Student: The target is a lysozyme from Plectus sambesii, possibly just one domain of it, and the binder is a 63-residue minibinder.

Target sequence: MRSIFFCLNFMAVFYGLARAADGINGFDTVQSLTVDTIHCLKRNGYSAFIARVYVSSGNFDQVGMQNIKTANAAGLLFVDAYLFPCVDTSCPSGAQQVKSVINEMAAQRLGITRIWLDIEKYQWSGNMQSNQAFIRDMVHQAQNMSMDVGIYTSYSNWQAIVGLDWNEFRILPLWYADYDGHADFSGFRPFGGWDQAEIHQFQANFNGPCGVRMDLDWFP

Starting binder: MKKYTPEEALELFLKQVQEITDKYEKEMENSSGEDDDIILDVFLKKVLRPYNRFIYYLKEALK

Where does the binder sit?

Tutor: Its second helix lies across the target's hydrophobic L77 and F78, between R109 at one end and F185 and P220 at the other, with acidic D80, D148 and E198 nearby. All structures and binding outcomes here are computed, not measured.

Student: The first trial makes E25D, I38A and K46T in the binder. Does predicted binding drop?

Tutor: Yes, it drops. Alanine loses I38's packing against the target's R109, and threonine gives up K46's salt bridge to D148, only grazing T113. Position 25 stays peripheral. The binder's K23 also loses D148, while E34 and D35 lose R109. Shortening side chains probably loosens this region, though no single substitution can be blamed. The starting design remains the running best.

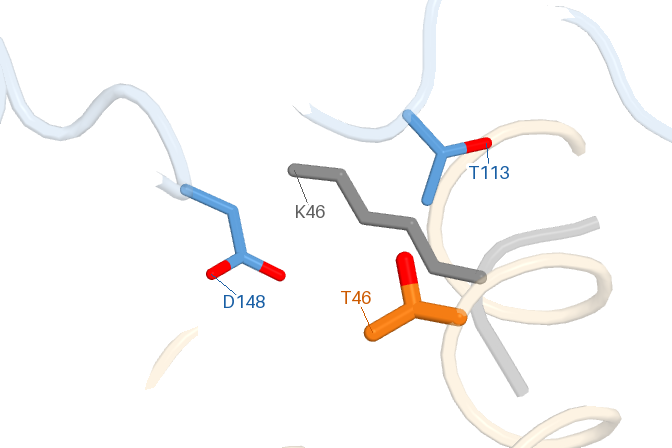
K46T beside the target's T113 and D148, with the old side chain gray, the new one orange and target residues blue. These views use one predicted model apiece and draw its polar contacts as dashes; the description keeps to bonds found in a majority of the models.

Student: Would K46Y with L48M make the binder better?

Tutor: Probably not; it looks much worse, and no reliable binding arrangement is predicted. K46 pairs with the target's D148, which tyrosine cannot do by charge. L48 rests on G16, L17, L77 and F78, where a more flexible methionine may fit less well. Either could be responsible.

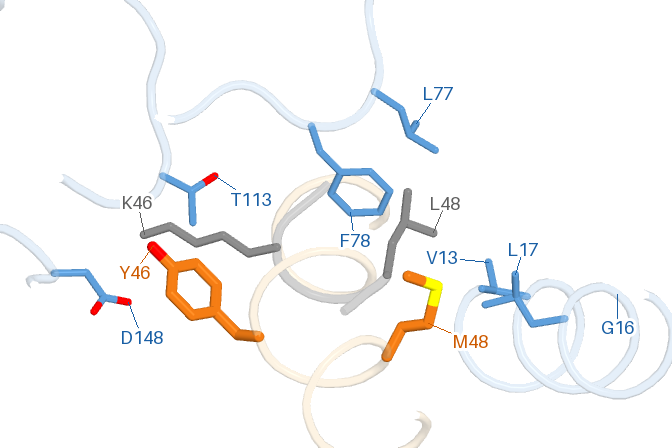
L48M and K46Y with target residues including L17, L77, F78, T113 and D148.

Student: Is the E25K variant a stronger or weaker binder than the running best?

Tutor: Neither; it is predicted to be about on par. This first-helix position has no lasting target contact with either charge, which probably explains the indifference. The substitution is not kept.

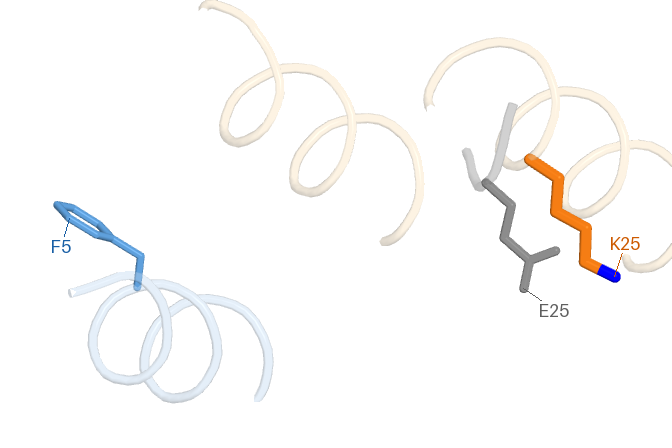
E25K with the target's F5.

Student: Say we engineered in M28I and N52F. Gain, loss, or no real change in binding?

Tutor: A predicted gain. Position 28 stays off the interface. N52 lies against the target's A20 and P220, whereas phenylalanine reaches I24, L77 and F78, a hydrophobic patch well suited to a ring. The binder shifts, its K45 gaining a hydrogen bond to N72 and its Y56 trading F185 for D22 and W218. F52 is the likelier cause, although it is not tested alone. Both substitutions enter the running best.

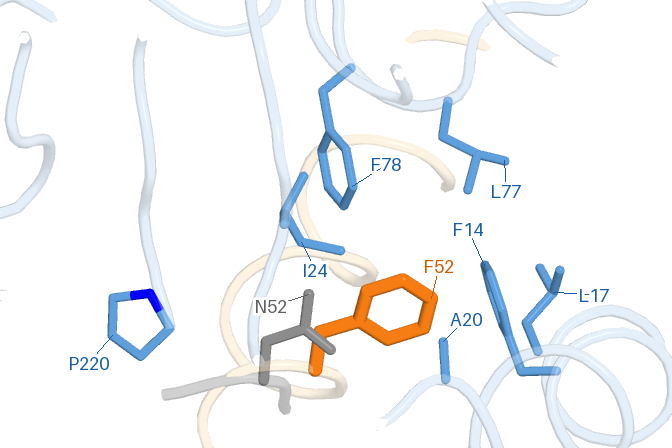
N52F with target residues including A20, I24, L77, F78 and P220.

Student: Judge the D37E, V42A variant: does predicted binding drop?

Tutor: Yes, sharply. Glutamate keeps the charge but not D37's salt bridge to the target's R109. Alanine loses V42's packing against the loop of G111, I112 and T113, and the binder's E34 and I38 let go of R109 too. Valine's branches may help seat this end of the helix, but the two effects cannot be separated.

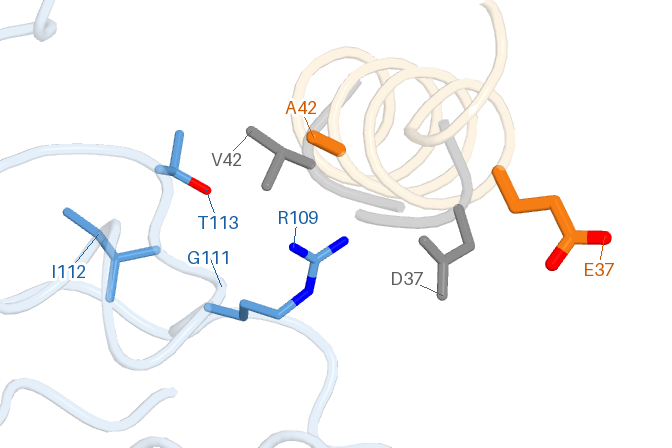
V42A and D37E with the target's R109, G111, I112 and T113.

Student: Would M1K with D37V improve the binder?

Tutor: Probably not; the prediction looks worse. The terminal methionine lies against the target's F185, and lysine loses that nonpolar contact. Valine cannot form D37's salt bridge to R109. Neither new residue finds a partner, and either loss might matter.

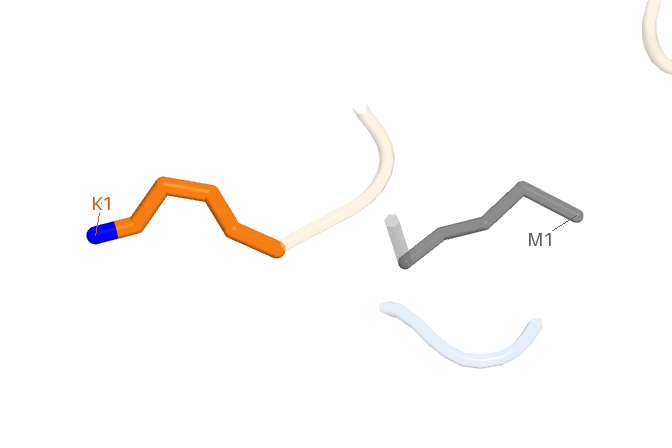
M1K, with the old binder laid onto the new pose and no target residue close enough to draw.

Student: Is the L48R, R49D, R53D variant stronger or weaker than the running best?

Tutor: Far weaker by prediction, with no dependable placement on the target. L48 touches the target's F78, R49 packs against F78 and F219 while pairing with D80, and R53 pairs with E198. The variant puts a charge at a hydrophobic contact and acids where acids already face the binder, so repulsion and poor packing are both plausible.

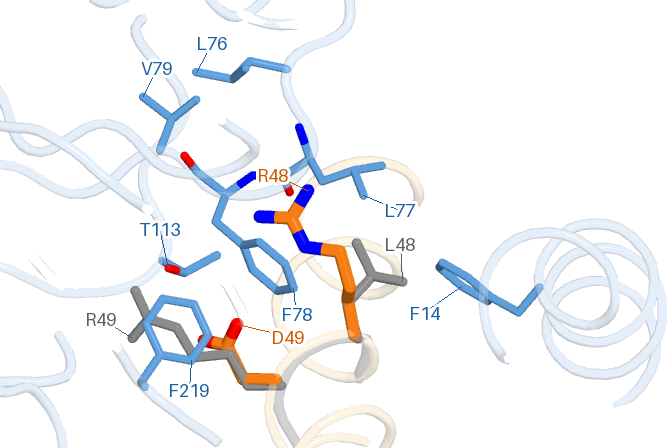
L48R and R49D, laid onto the earlier design's pose, with target residues including L77, F78, T113 and F219.

Student: Say we introduced K45Y, R49M and R53L. Gain, loss, or no real change?

Tutor: A large predicted loss, again without a credible bound structure. K45 hydrogen-bonds to the target's N72 and the backbone of L76, and the arginines pair with D80 and E198. The replacements offer bulk but no positive charge. Hydrophobic surface alone apparently cannot replace this set of polar contacts.

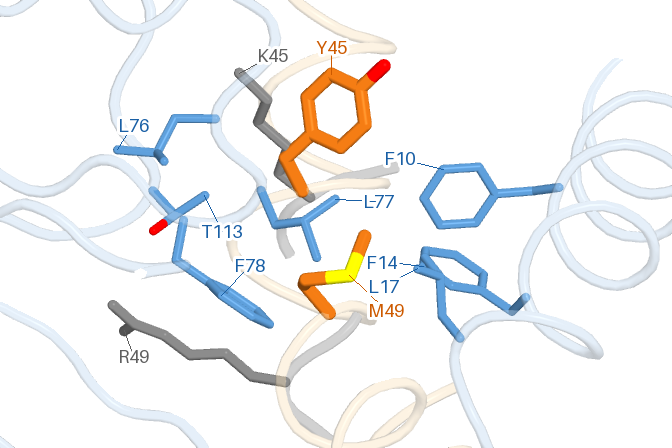
K45Y and R49M, laid onto the earlier design's pose, with target residues including L76, L77, F78 and T113.

Student: Judge D35E with R53Y: does predicted binding drop?

Tutor: Yes, it drops. E35 preserves the salt bridge to the target's R109. Tyrosine gives up R53's salt bridge to E198, instead bonding to that residue's backbone and packing against E198, F219 and P220. Meanwhile the binder's Y56 loses D22 and W218. The new ring may disturb its neighbour, though D35E cannot be excluded.

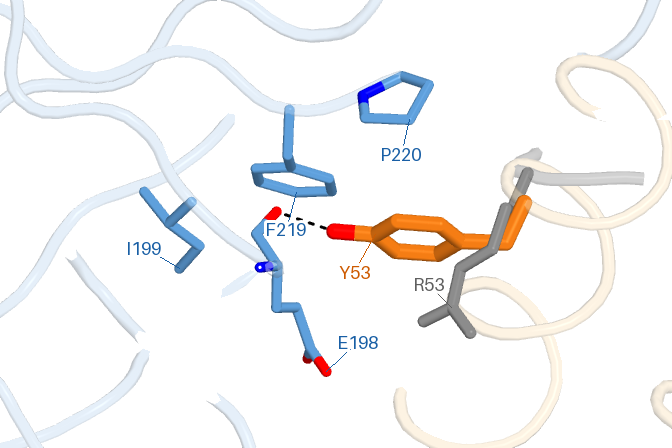
R53Y with the target's E198, I199, F219 and P220.

Student: Would Y56F make the binder better?

Tutor: Probably not; it looks far worse, and the prediction finds no convincing way to bind. Y56 lies against the target's D22, G23, W218 and P220. Only its hydroxyl is removed, and that group may suit this partly polar spot. No hydrogen bond from it is evident, however, so the contacts do not explain a loss this large.

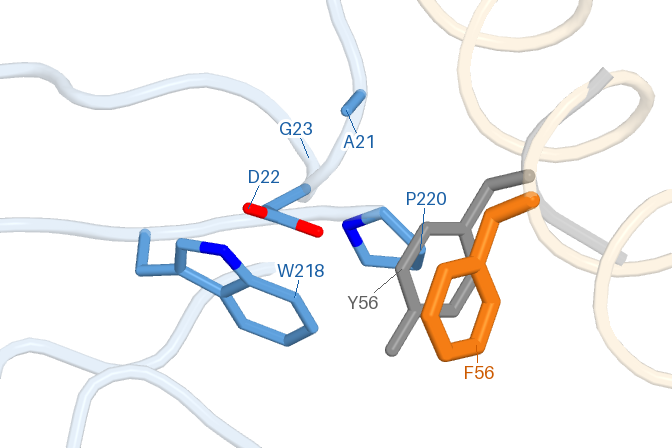
Y56F, laid onto the earlier design's pose, with the target's A21, D22, G23, W218 and P220.

Student: Is the L44I, R53S variant stronger or weaker than the running best?

Tutor: Neither; predicted binding is about level. Position 44 stays clear of the target. Serine gives up R53's salt bridge to E198 and hydrogen-bonds to the backbone of P220. That salt bridge therefore seems dispensable, and its loss alone is unlikely to explain the earlier setbacks involving position 53. Neither substitution is kept.

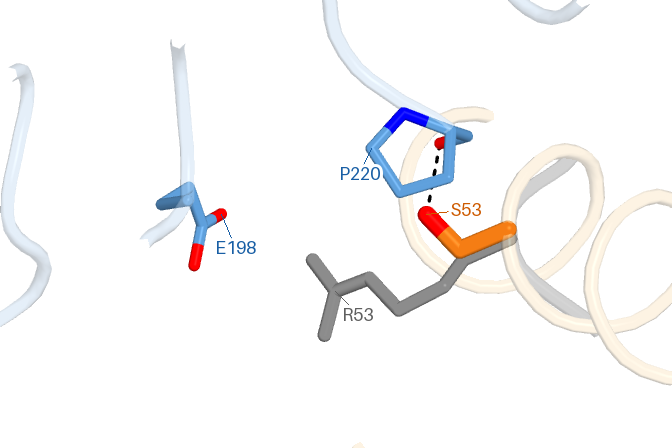
R53S with the target's E198 and P220.

Student: Say we tried E25K again, now on the design carrying F52. Gain, loss, or no real change?

Tutor: No real change is expected. Neither glutamate nor lysine holds on to the target here, and the running best stands.

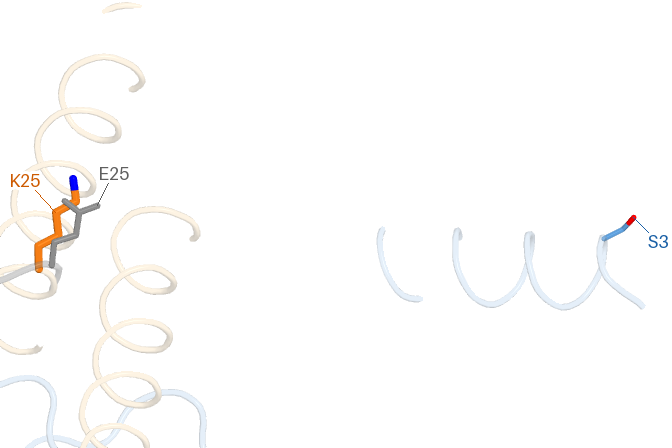
E25K with the target's S3.

Student: Judge E25K together with D37N and P50K: does predicted binding drop?

Tutor: No, it climbs. K25 still has no partner, N37 loses the salt bridge to the target's R109, and K50 comes near the like-charged R114, where proline made no contact. None of that explains a gain. But the binder shifts, and its R49, R53 and Y57 gain hydrogen bonds to T113, the backbone of A197 and Q196, respectively. Removing a mid-helix proline may let the helix settle better, though P50K is not isolated. Evidently D37's salt bridge is not essential. All three substitutions join the running best.

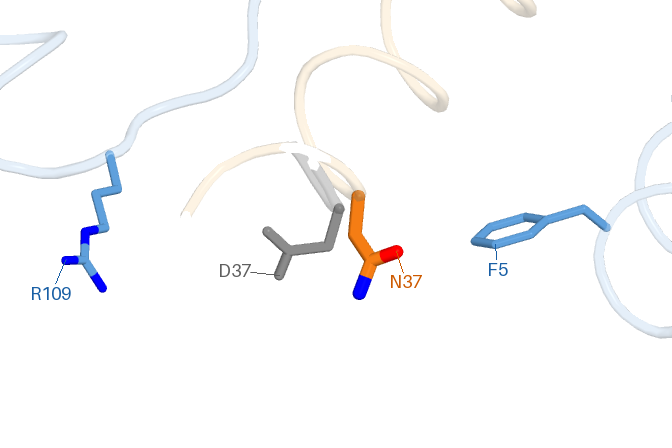
D37N with the target's F5 and R109.

Student: Would N37G, I38T and K59Q make a better binder?

Tutor: Probably not; predicted binding looks worse. Threonine loses I38's packing on the target's R109 and only brushes Q143. Glutamine loses K59's hydrogen bond to the backbone of A21, barely reaching L77. Position 37 has no contact either way, but glycine may loosen the helix. The binder moves, and its R49 comes off F78. Any of the three could contribute.

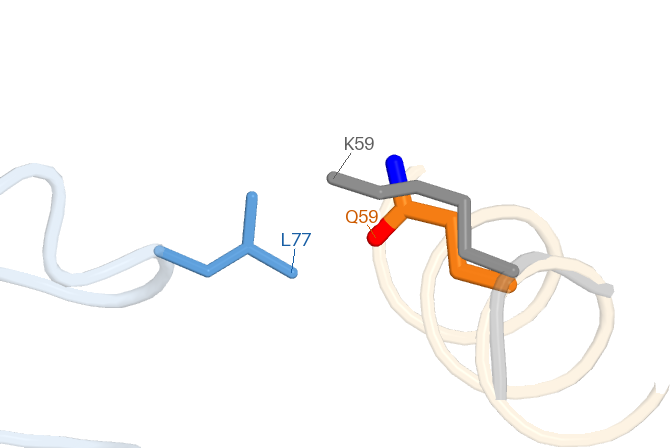
K59Q and the target's L77, with the old binder laid onto the new pose.

Student: Is the K23R variant stronger or weaker than the running best?

Tutor: Neither; the two are predicted to be comparable. Arginine keeps lysine's salt bridge to the target's D148 and its hydrogen bond to the backbone of S146. Either positive side chain seems to serve, and lysine stays.

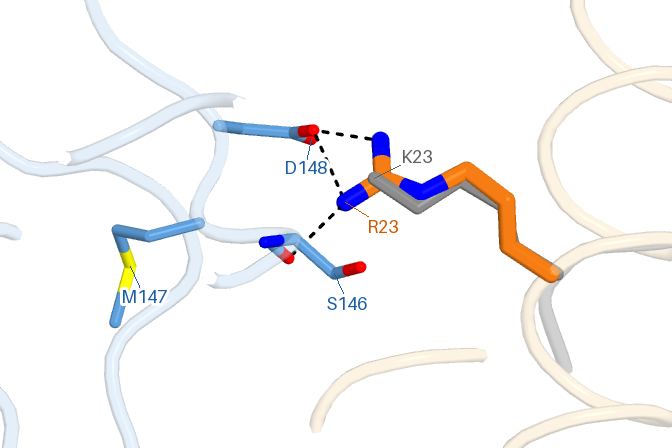
K23R with the target's S146, M147 and D148.

Student: Say we engineered in Y57D. Gain, loss, or no real change?

Tutor: A predicted gain, even though aspartate loses tyrosine's hydrogen bond to the target's Q196 and makes no steady contact itself. The binder's R53 now bonds to Q196, leaving its salt bridge with E198, while K2 packs against D195 and adds a backbone hydrogen bond to Q196. Removing the ring may give those residues room. This becomes the running best.

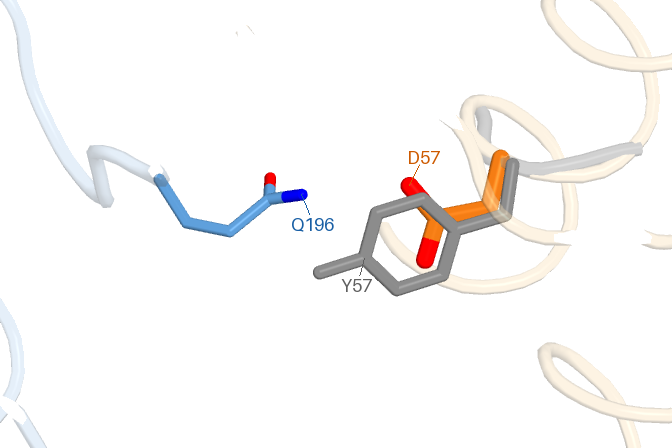
Y57D with the target's Q196.

Student: Which design comes out best overall?

Tutor: That one, carrying E25K, M28I, D37N, P50K, N52F and Y57D. It is predicted to bind far better than the start, with a confidently modelled interface.

Final binder: MKKYTPEEALELFLKQVQEITDKYKKEIENSSGEDDNIILDVFLKKVLRKYFRFIYDLKEALK

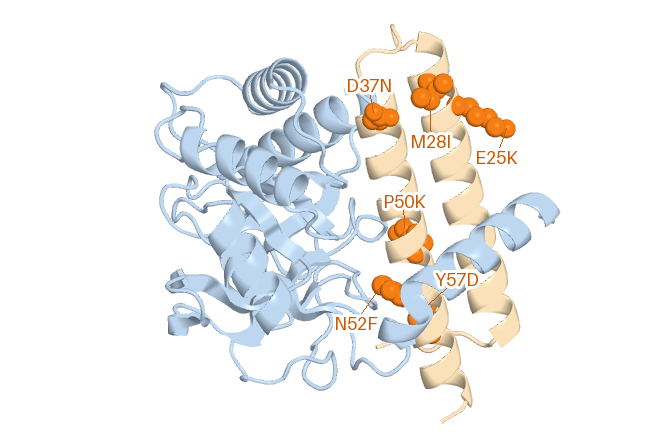
The whole final complex, with the target pale blue, the binder pale orange and side chains that differ from the start as orange spheres.

Student: So what does this target want from a binder?

Tutor: The predictions favor a helix with a hydrophobic centre: binder L48 and F52 against the target's F78 and its neighbours, with V42 on the G111 to T113 loop and I38 on R109. Around these they favor long, positive side chains: K45 reaching the backbone of L76, R49 pairing with D80, and K23 and K46 with D148. Acidic E34 and D35 meet R109, and M1 covers F185. Much of this rests on grouped substitutions. The clearest single results favor tyrosine over phenylalanine at 56 and aspartate over tyrosine at 57.

Position 25 tolerates either charge, 53 accepts serine, and 37 needs no salt bridge. The predictions argue against shrinking 38 or 42, charging 48, stripping the central positive charges and, more tentatively, keeping proline at 50.